Side-chain preferences of a minibinder against a DUF4873 domain-containing protein

A tryptophan on a loop, beside a proline and near strands rich in arginine, marked the site studied on this DUF4873 domain-containing protein. Its designed partner was an 86-residue minibinder. All structures were modeled, and the effects on binding were estimated from them without experimental testing.

Target sequence: MSYDGPALIGATPVRLRLAGRWEPIDGRYHWGGRVAPDPAIAQLVRAGRRDVRVTIADRSAPARLAEVDPWGGVRITGVGTPPWPAEEEDDDGAGSP

Starting binder: SEEERRYRRALRRLEAALEVLRRNPDGEMELRNLNPDGDNEMPAPEGSFPIAVLLPYEELKKFVEWFRNGGSRRYSYLQLRFRRRR

Predicted starting complex, target first:
Amino acid sequence: MSYDGPALIGATPVRLRLAGRWEPIDGRYHWGGRVAPDPAIAQLVRAGRRDVRVTIADRSAPARLAEVDPWGGVRITGVGTPPWPAEEEDDDGAGSP
Amino acid sequence: SEEERRYRRALRRLEAALEVLRRNPDGEMELRNLNPDGDNEMPAPEGSFPIAVLLPYEELKKFVEWFRNGGSRRYSYLQLRFRRRR
Repeated sequence: MSYDGPALIGATPVRLRLAGRWEPIDGRYHWGGRVAPDPAIAQLVRAGRRDVRVTIADRSAPARLAEVDPWGGVRITGVGTPPWPAEEEDDDGAGSP
Repeated sequence: SEEERRYRRALRRLEAALEVLRRNPDGEMELRNLNPDGDNEMPAPEGSFPIAVLLPYEELKKFVEWFRNGGSRRYSYLQLRFRRRR
């Protein structure tokens, strides 16, 4: 399950690439990925802001920002309901094309 | 501390790797994150977070400078391998 597209972090428009998976050990959905390089988001990280909200369309979820990487992108993670719509299973055709 | 020693060791290894690429400009350095706590994605110049990233000289230089300036301690468990272009 993944998302690659526009989003808001707070009020800042960004592009995200996210993926996630159910974690069997803790029974929670873990998601994360990368915010494309954005000076405002990098400044939030430098200022020590870690907890943010990510909004995609009408869905919003809490997230944490981690380090700014050498190319200006920012690592982002979350646990729980992801901010993008869940895909149906890839094999919803049940083995019949 | 152990974490600080690992960080400094990783930095010395990255600096040595950068010198290898300086002397071998057609090569690339493969960086693989062996973090024992999991979360082994590497940053990359593009938007993905691969398990291993293959960096030519100029990109490795950016990574090393970033790491030297306090980047992130999660990359203190790097495996480095020189790769010649083919």

Each trial changed the best binder so far, called the incumbent. The first, E59D, shortened a second-helix glutamate that hydrogen-bonded to target Trp71. Computed binding was essentially unchanged, and the starting design stayed. Aspartate kept the bond and also rested against the tryptophan, suggesting that either length would serve.

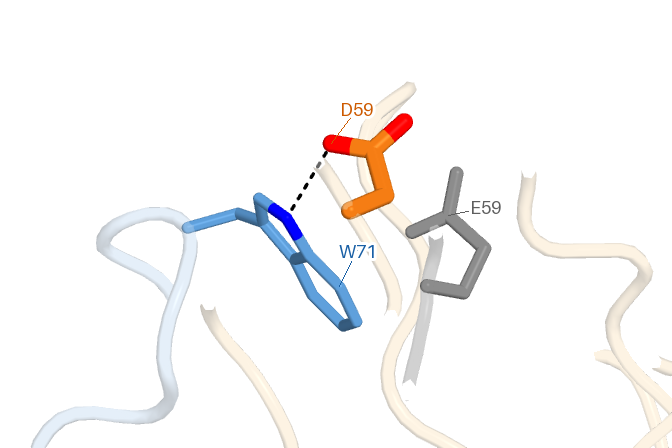
E59D beside target Trp71, with the old side chain gray, the new one orange and target residues blue. Dashes in these pictures mark polar contacts in a single prediction; the text goes by what most predictions agree on, which may be fewer bonds.

In trial 2, E46K reversed the charge of a loop residue with a backbone hydrogen bond to target Arg34. Predicted affinity held level, and the change was not kept. The lysine found no lasting partner, but binder Tyr75 gained a hydrogen bond to Arg34, perhaps compensating.

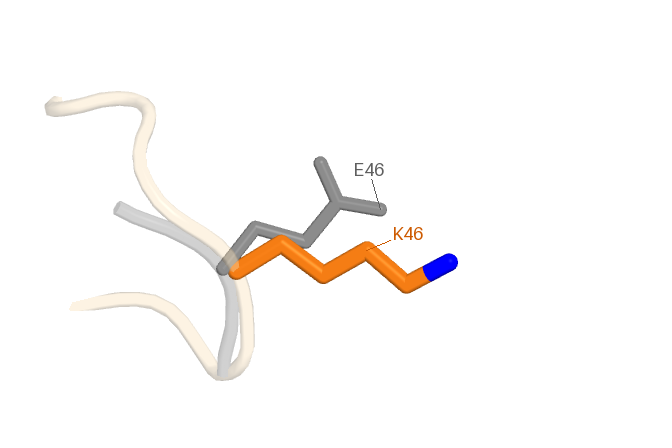
E46K, with the old binder superposed on the new pose and no target residue near enough to draw.

Trial 3 combined the loop changes P43N and F49S. The proline had lain against target Asp69, Pro70 and Trp71, and the phenylalanine against target Arg34. The variant greatly underperformed in silico and could not be placed reliably. Replacing nonpolar rings with small polar groups probably removed useful packing, though neither change was isolated.

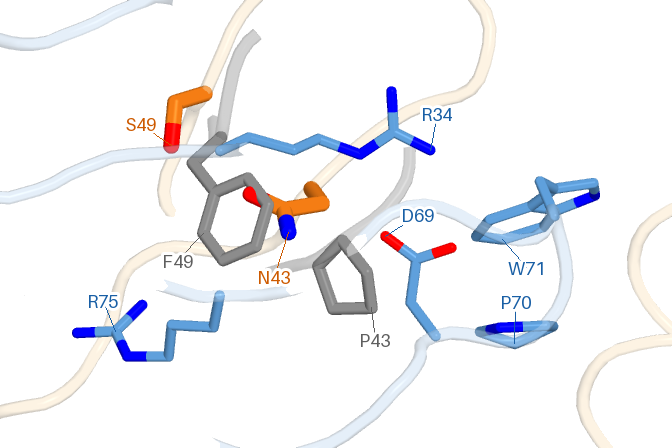
P43N and F49S laid onto the earlier pose, with target Arg34, Asp69, Pro70, Trp71 and Arg75.

A44S, in trial 4, added a hydroxyl to a loop alanine that grazed target Arg34 and Trp71. Computed binding went up, and the variant became the incumbent. Serine only brushed Trp71, but Arg34 gained a backbone hydrogen bond with binder Glu41 and a hydrogen bond with binder Tyr75, while also coming near the like charge of binder Arg74. The benefit may have come indirectly, through the seating of the loop.

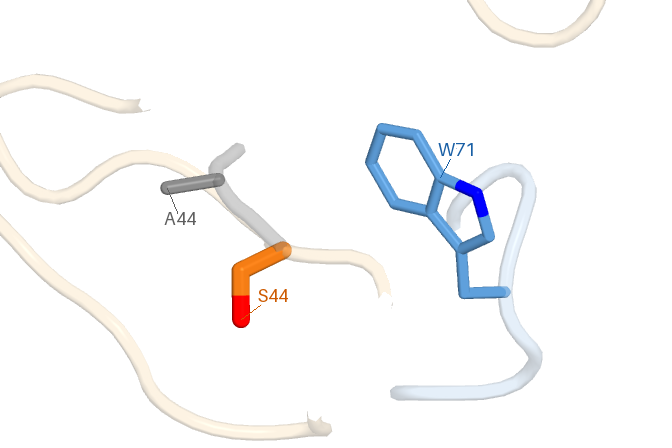
A44S beside target Trp71.

Trial 5 paired L31I, at a strand position without steady target contact, with E41Y. In the incumbent, this loop glutamate had a salt bridge to target Arg17 and the backbone bond to Arg34. Predicted affinity decreased. Tyrosine instead packed against target Arg17 and Ala19, and new backbone bonds formed elsewhere. Losing an acid among arginines was a plausible cost, although L31I could have contributed.

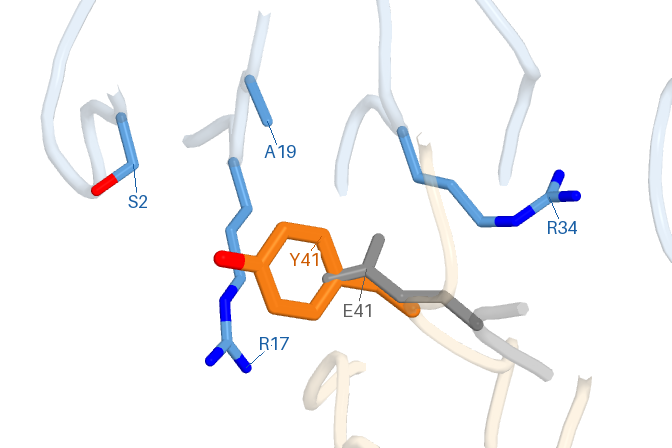
E41Y with target Ser2, Arg17, Ala19 and Arg34.

Trial 6 introduced S44V and E59W, where the serine had skimmed target Trp71 and the glutamate had hydrogen-bonded to it. The pair was computed to be strongly unfavorable, and no dependable pose emerged. Either bulkier side chain might have crowded the target tryptophan.

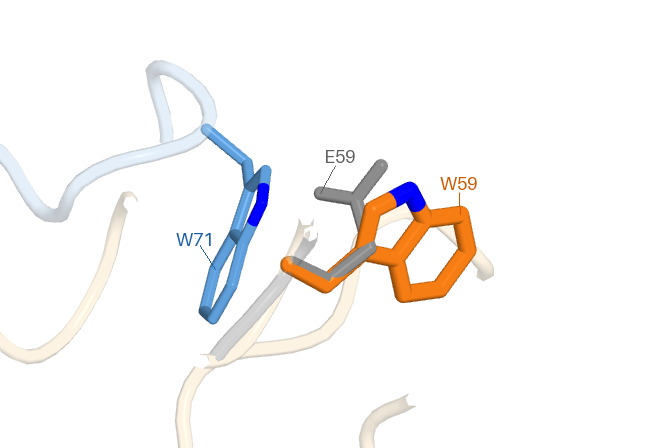
E59W laid onto the earlier pose, beside target Trp71.

In trial 7, I51D and V53P replaced hydrophobic loop residues that made no sustained contact with the target. Predicted affinity increased greatly, and both changes joined A44S in the incumbent. Neither new residue engaged the target. However, binder Phe49 now reached target Asp4, and binder Glu41 and Pro43 packed against target Arg34, with Glu41 giving up its backbone bond there and its bridge to target Arg17. Proline may have stiffened the loop, or aspartate may have suited the positively charged site; the trial did not separate them.

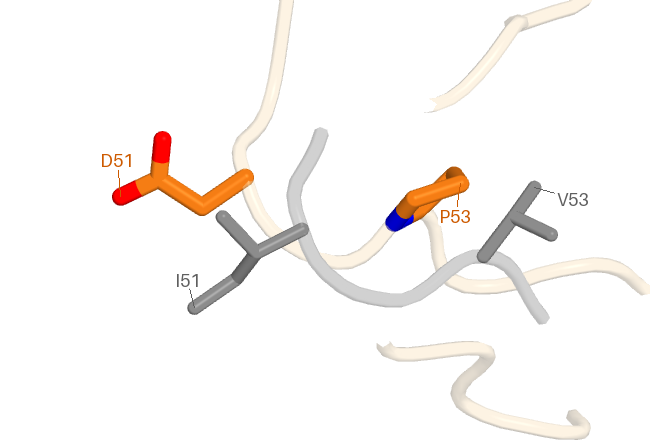
I51D and V53P, with no target residue close enough to show.

Trial 8 made D37P in a loop residue with a backbone hydrogen bond to target Arg21. Computed binding went down. Proline merely grazed Arg21, and a salt bridge between binder Glu41 and target Arg34 disappeared. Proline lacks an amide hydrogen and restricts the backbone, either of which could have disturbed this stretch.

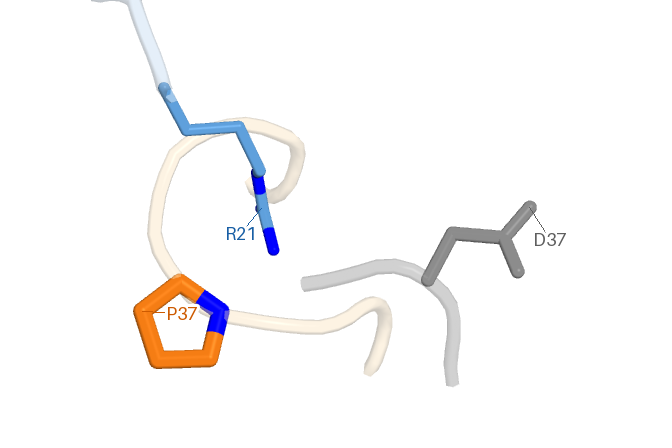
D37P near target Arg21, with the old binder superposed on the new pose.

Trial 9 combined D37E, at that same Arg21 contact, with D39Y, which replaced a loop aspartate salt-bridged to target Arg75. The variant underperformed the incumbent in silico. Glutamate preserved the backbone bond, while tyrosine lay against target Ala19, Gly20, Trp31 and Gly32 and hydrogen-bonded to the backbone of target His30. These gains apparently did not offset the costs, which included losing the salt bridges to target Arg75 and Arg34.

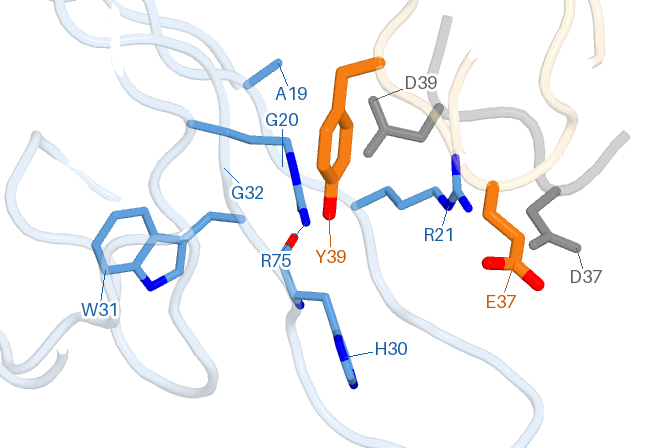
D37E and D39Y with target residues including Arg21, His30, Trp31 and Arg75.

G47D, in trial 10, placed an acid at a loop glycine that lightly touched target Arg15 and Ala36. Predicted affinity decreased sharply, and the binder's placement became uncertain. Despite the nearby arginine, the loop may have needed glycine's small size or unusual backbone freedom.

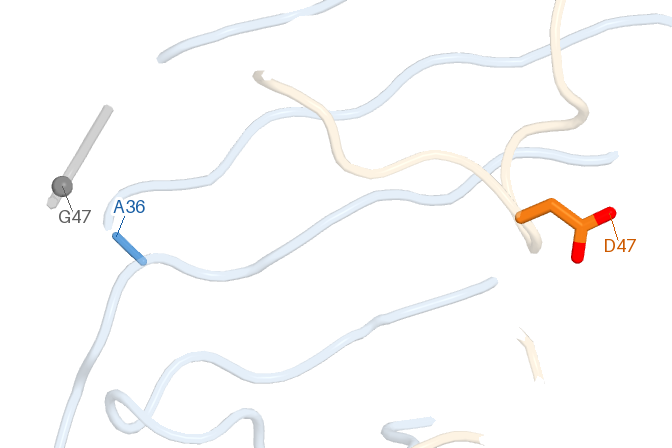
G47D laid onto the earlier pose, near target Ala36.

Trial 11 joined F49Y with E59N. The phenylalanine had nestled among target Asp4, Arg15, Leu16, Arg17, Arg34 and Ala36, and the glutamate had bonded to target Trp71. Computed binding went down steeply. Tyrosine retained only Arg34 of those neighbors and hydrogen-bonded to target Asp69, while asparagine touched Trp71 without a hydrogen bond. The added hydroxyl may have fitted poorly in the original niche, but the lost bond could also have mattered.

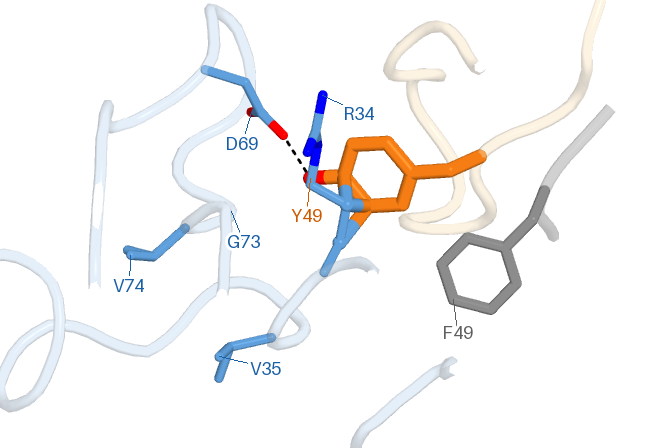
F49Y with target Arg34, Val35, Asp69, Gly73 and Val74, the old binder superposed on the new pose.

In trial 12, D39F alone replaced the aspartate paired with target Arg75. The change was computed to be roughly neutral and was not adopted. Phenylalanine settled against target Gly20, Arg21, His30 and Trp31, suggesting that new packing could stand in for this salt bridge.

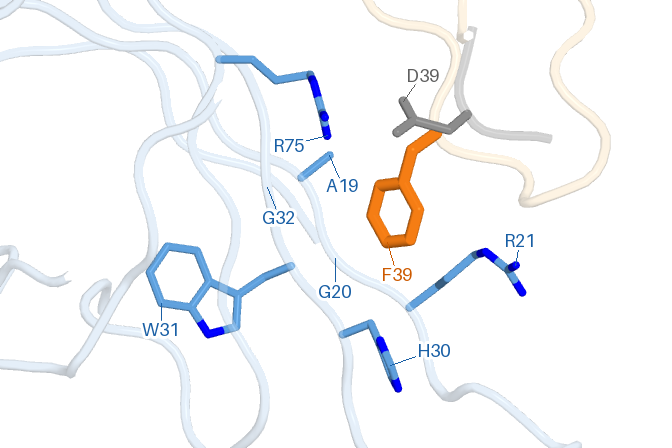
D39F with target residues including Gly20, Arg21, His30, Trp31 and Arg75.

Trial 13 tested F49D, exchanging the ring that lay among target Arg15, Arg17, Arg34 and their neighbors for an acid. It underperformed in silico by a wide margin. Aspartate held no steady contact, and binder Glu41 lost its bridge to Arg34. Arginines offer flat faces and hydrocarbon stems as well as charge, and this patch seemed to reward packing against them.

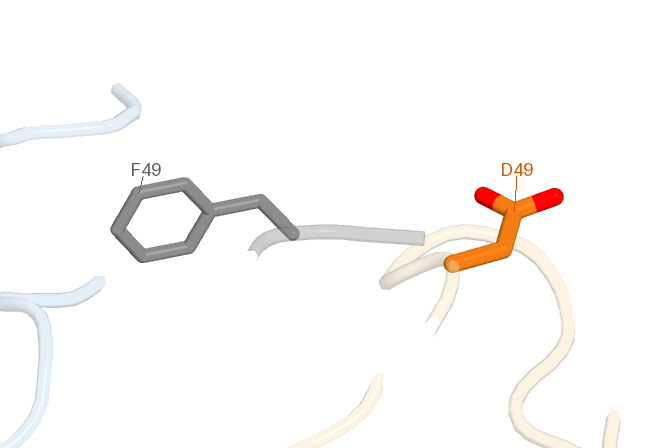
F49D, with the old binder superposed on the new pose and no target residue within drawing range.

Trial 14 coupled M42D, at a loop methionine in glancing contact with target Arg34, with F49Y in the same arginine-lined niche. A large decrease in predicted affinity followed, with no trustworthy pose. Both variants carrying Tyr49 had thus fared badly, which cast suspicion on the hydroxyl without isolating it.

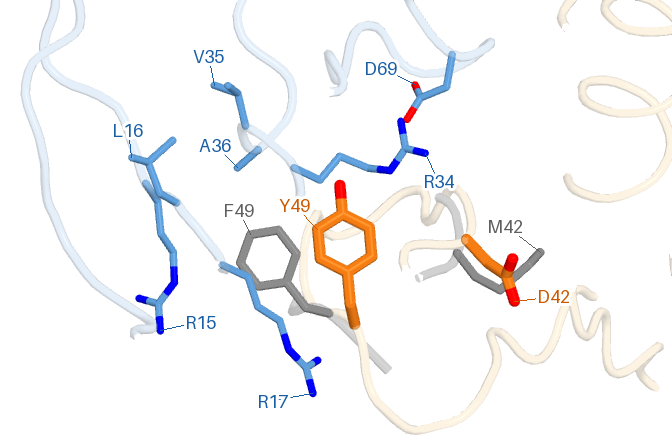
M42D and F49Y with target residues including Arg15, Arg17, Arg34 and Asp69.

Trial 15 made L34I and D51L at loop positions lacking persistent target contacts. Together they were computed to be unfavorable. Neither replacement engaged the target, and binder Glu41 ceased packing against target Arg34. The result was compatible with a useful charge at binder position 51, but the contacts explained little.

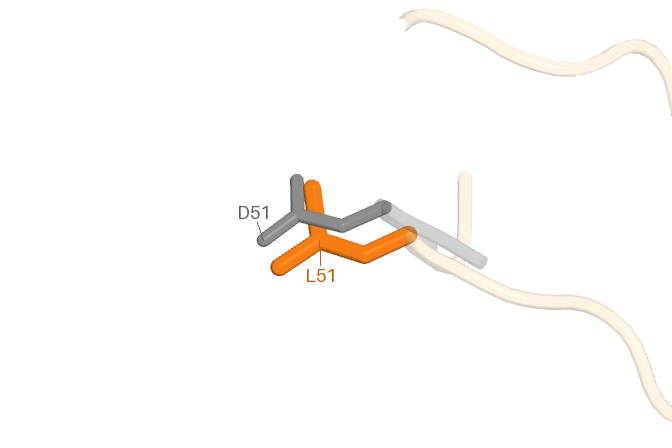
D51L, with no target residue near enough to appear.

In trial 16, K62Y replaced a second-helix lysine at the fringe of target Pro70 and Trp71. Computed binding went far down. Tyrosine touched the same residues just as lightly, so the contacts left the loss unexplained.

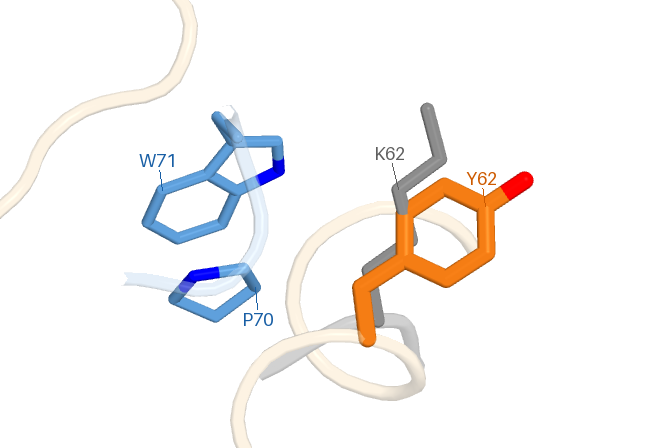
K62Y beside target Pro70 and Trp71.

The best design overall was that of trial 7, carrying A44S, I51D and V53P. It far outperformed the starting binder in silico, and its interface was predicted with confidence.

Final binder: SEEERRYRRALRRLEAALEVLRRNPDGEMELRNLNPDGDNEMPSPEGSFPDAPLLPYEELKKFVEWFRNGGSRRYSYLQLRFRRRR

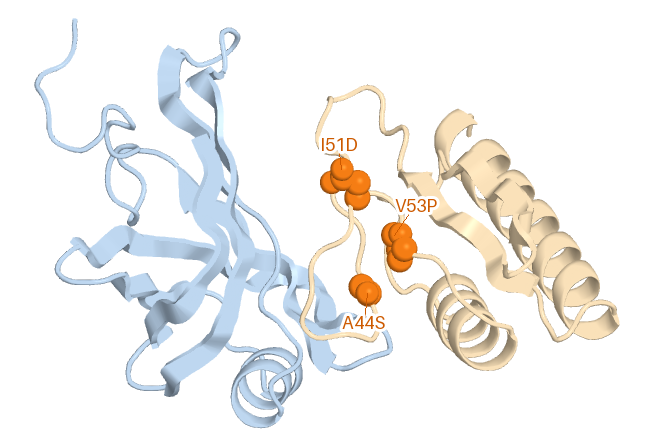
The final complex, with the target pale blue, the binder pale orange and the side chains changed by A44S, I51D and V53P as orange spheres.

The predictions favored a binder that covered both the target's arginine-rich strands and its tryptophan loop. On the strand side, they favored phenylalanine at binder position 49, an acid at 41 beside target Arg34, and a backbone at 37 able to bond to target Arg21; position 39 accepted aspartate or phenylalanine. Around target Pro70 and Trp71, the modeled packing came from binder Pro43, Pro45, Leu55, Phe63 and Trp66, of which only Pro43 was varied, and either acid at 59 supplied a hydrogen bond.

The predicted gains came from residues with little or no target contact: serine at binder position 44, and aspartate at 51 together with proline at 53. The predictions argued against aspartate at 47 or 49, proline at 37 and tyrosine at 62. Less certainly, because they were tried only alongside other changes, they also disfavored tyrosine at 41, tyrosine or serine at 49, and added bulk at 44 or 59.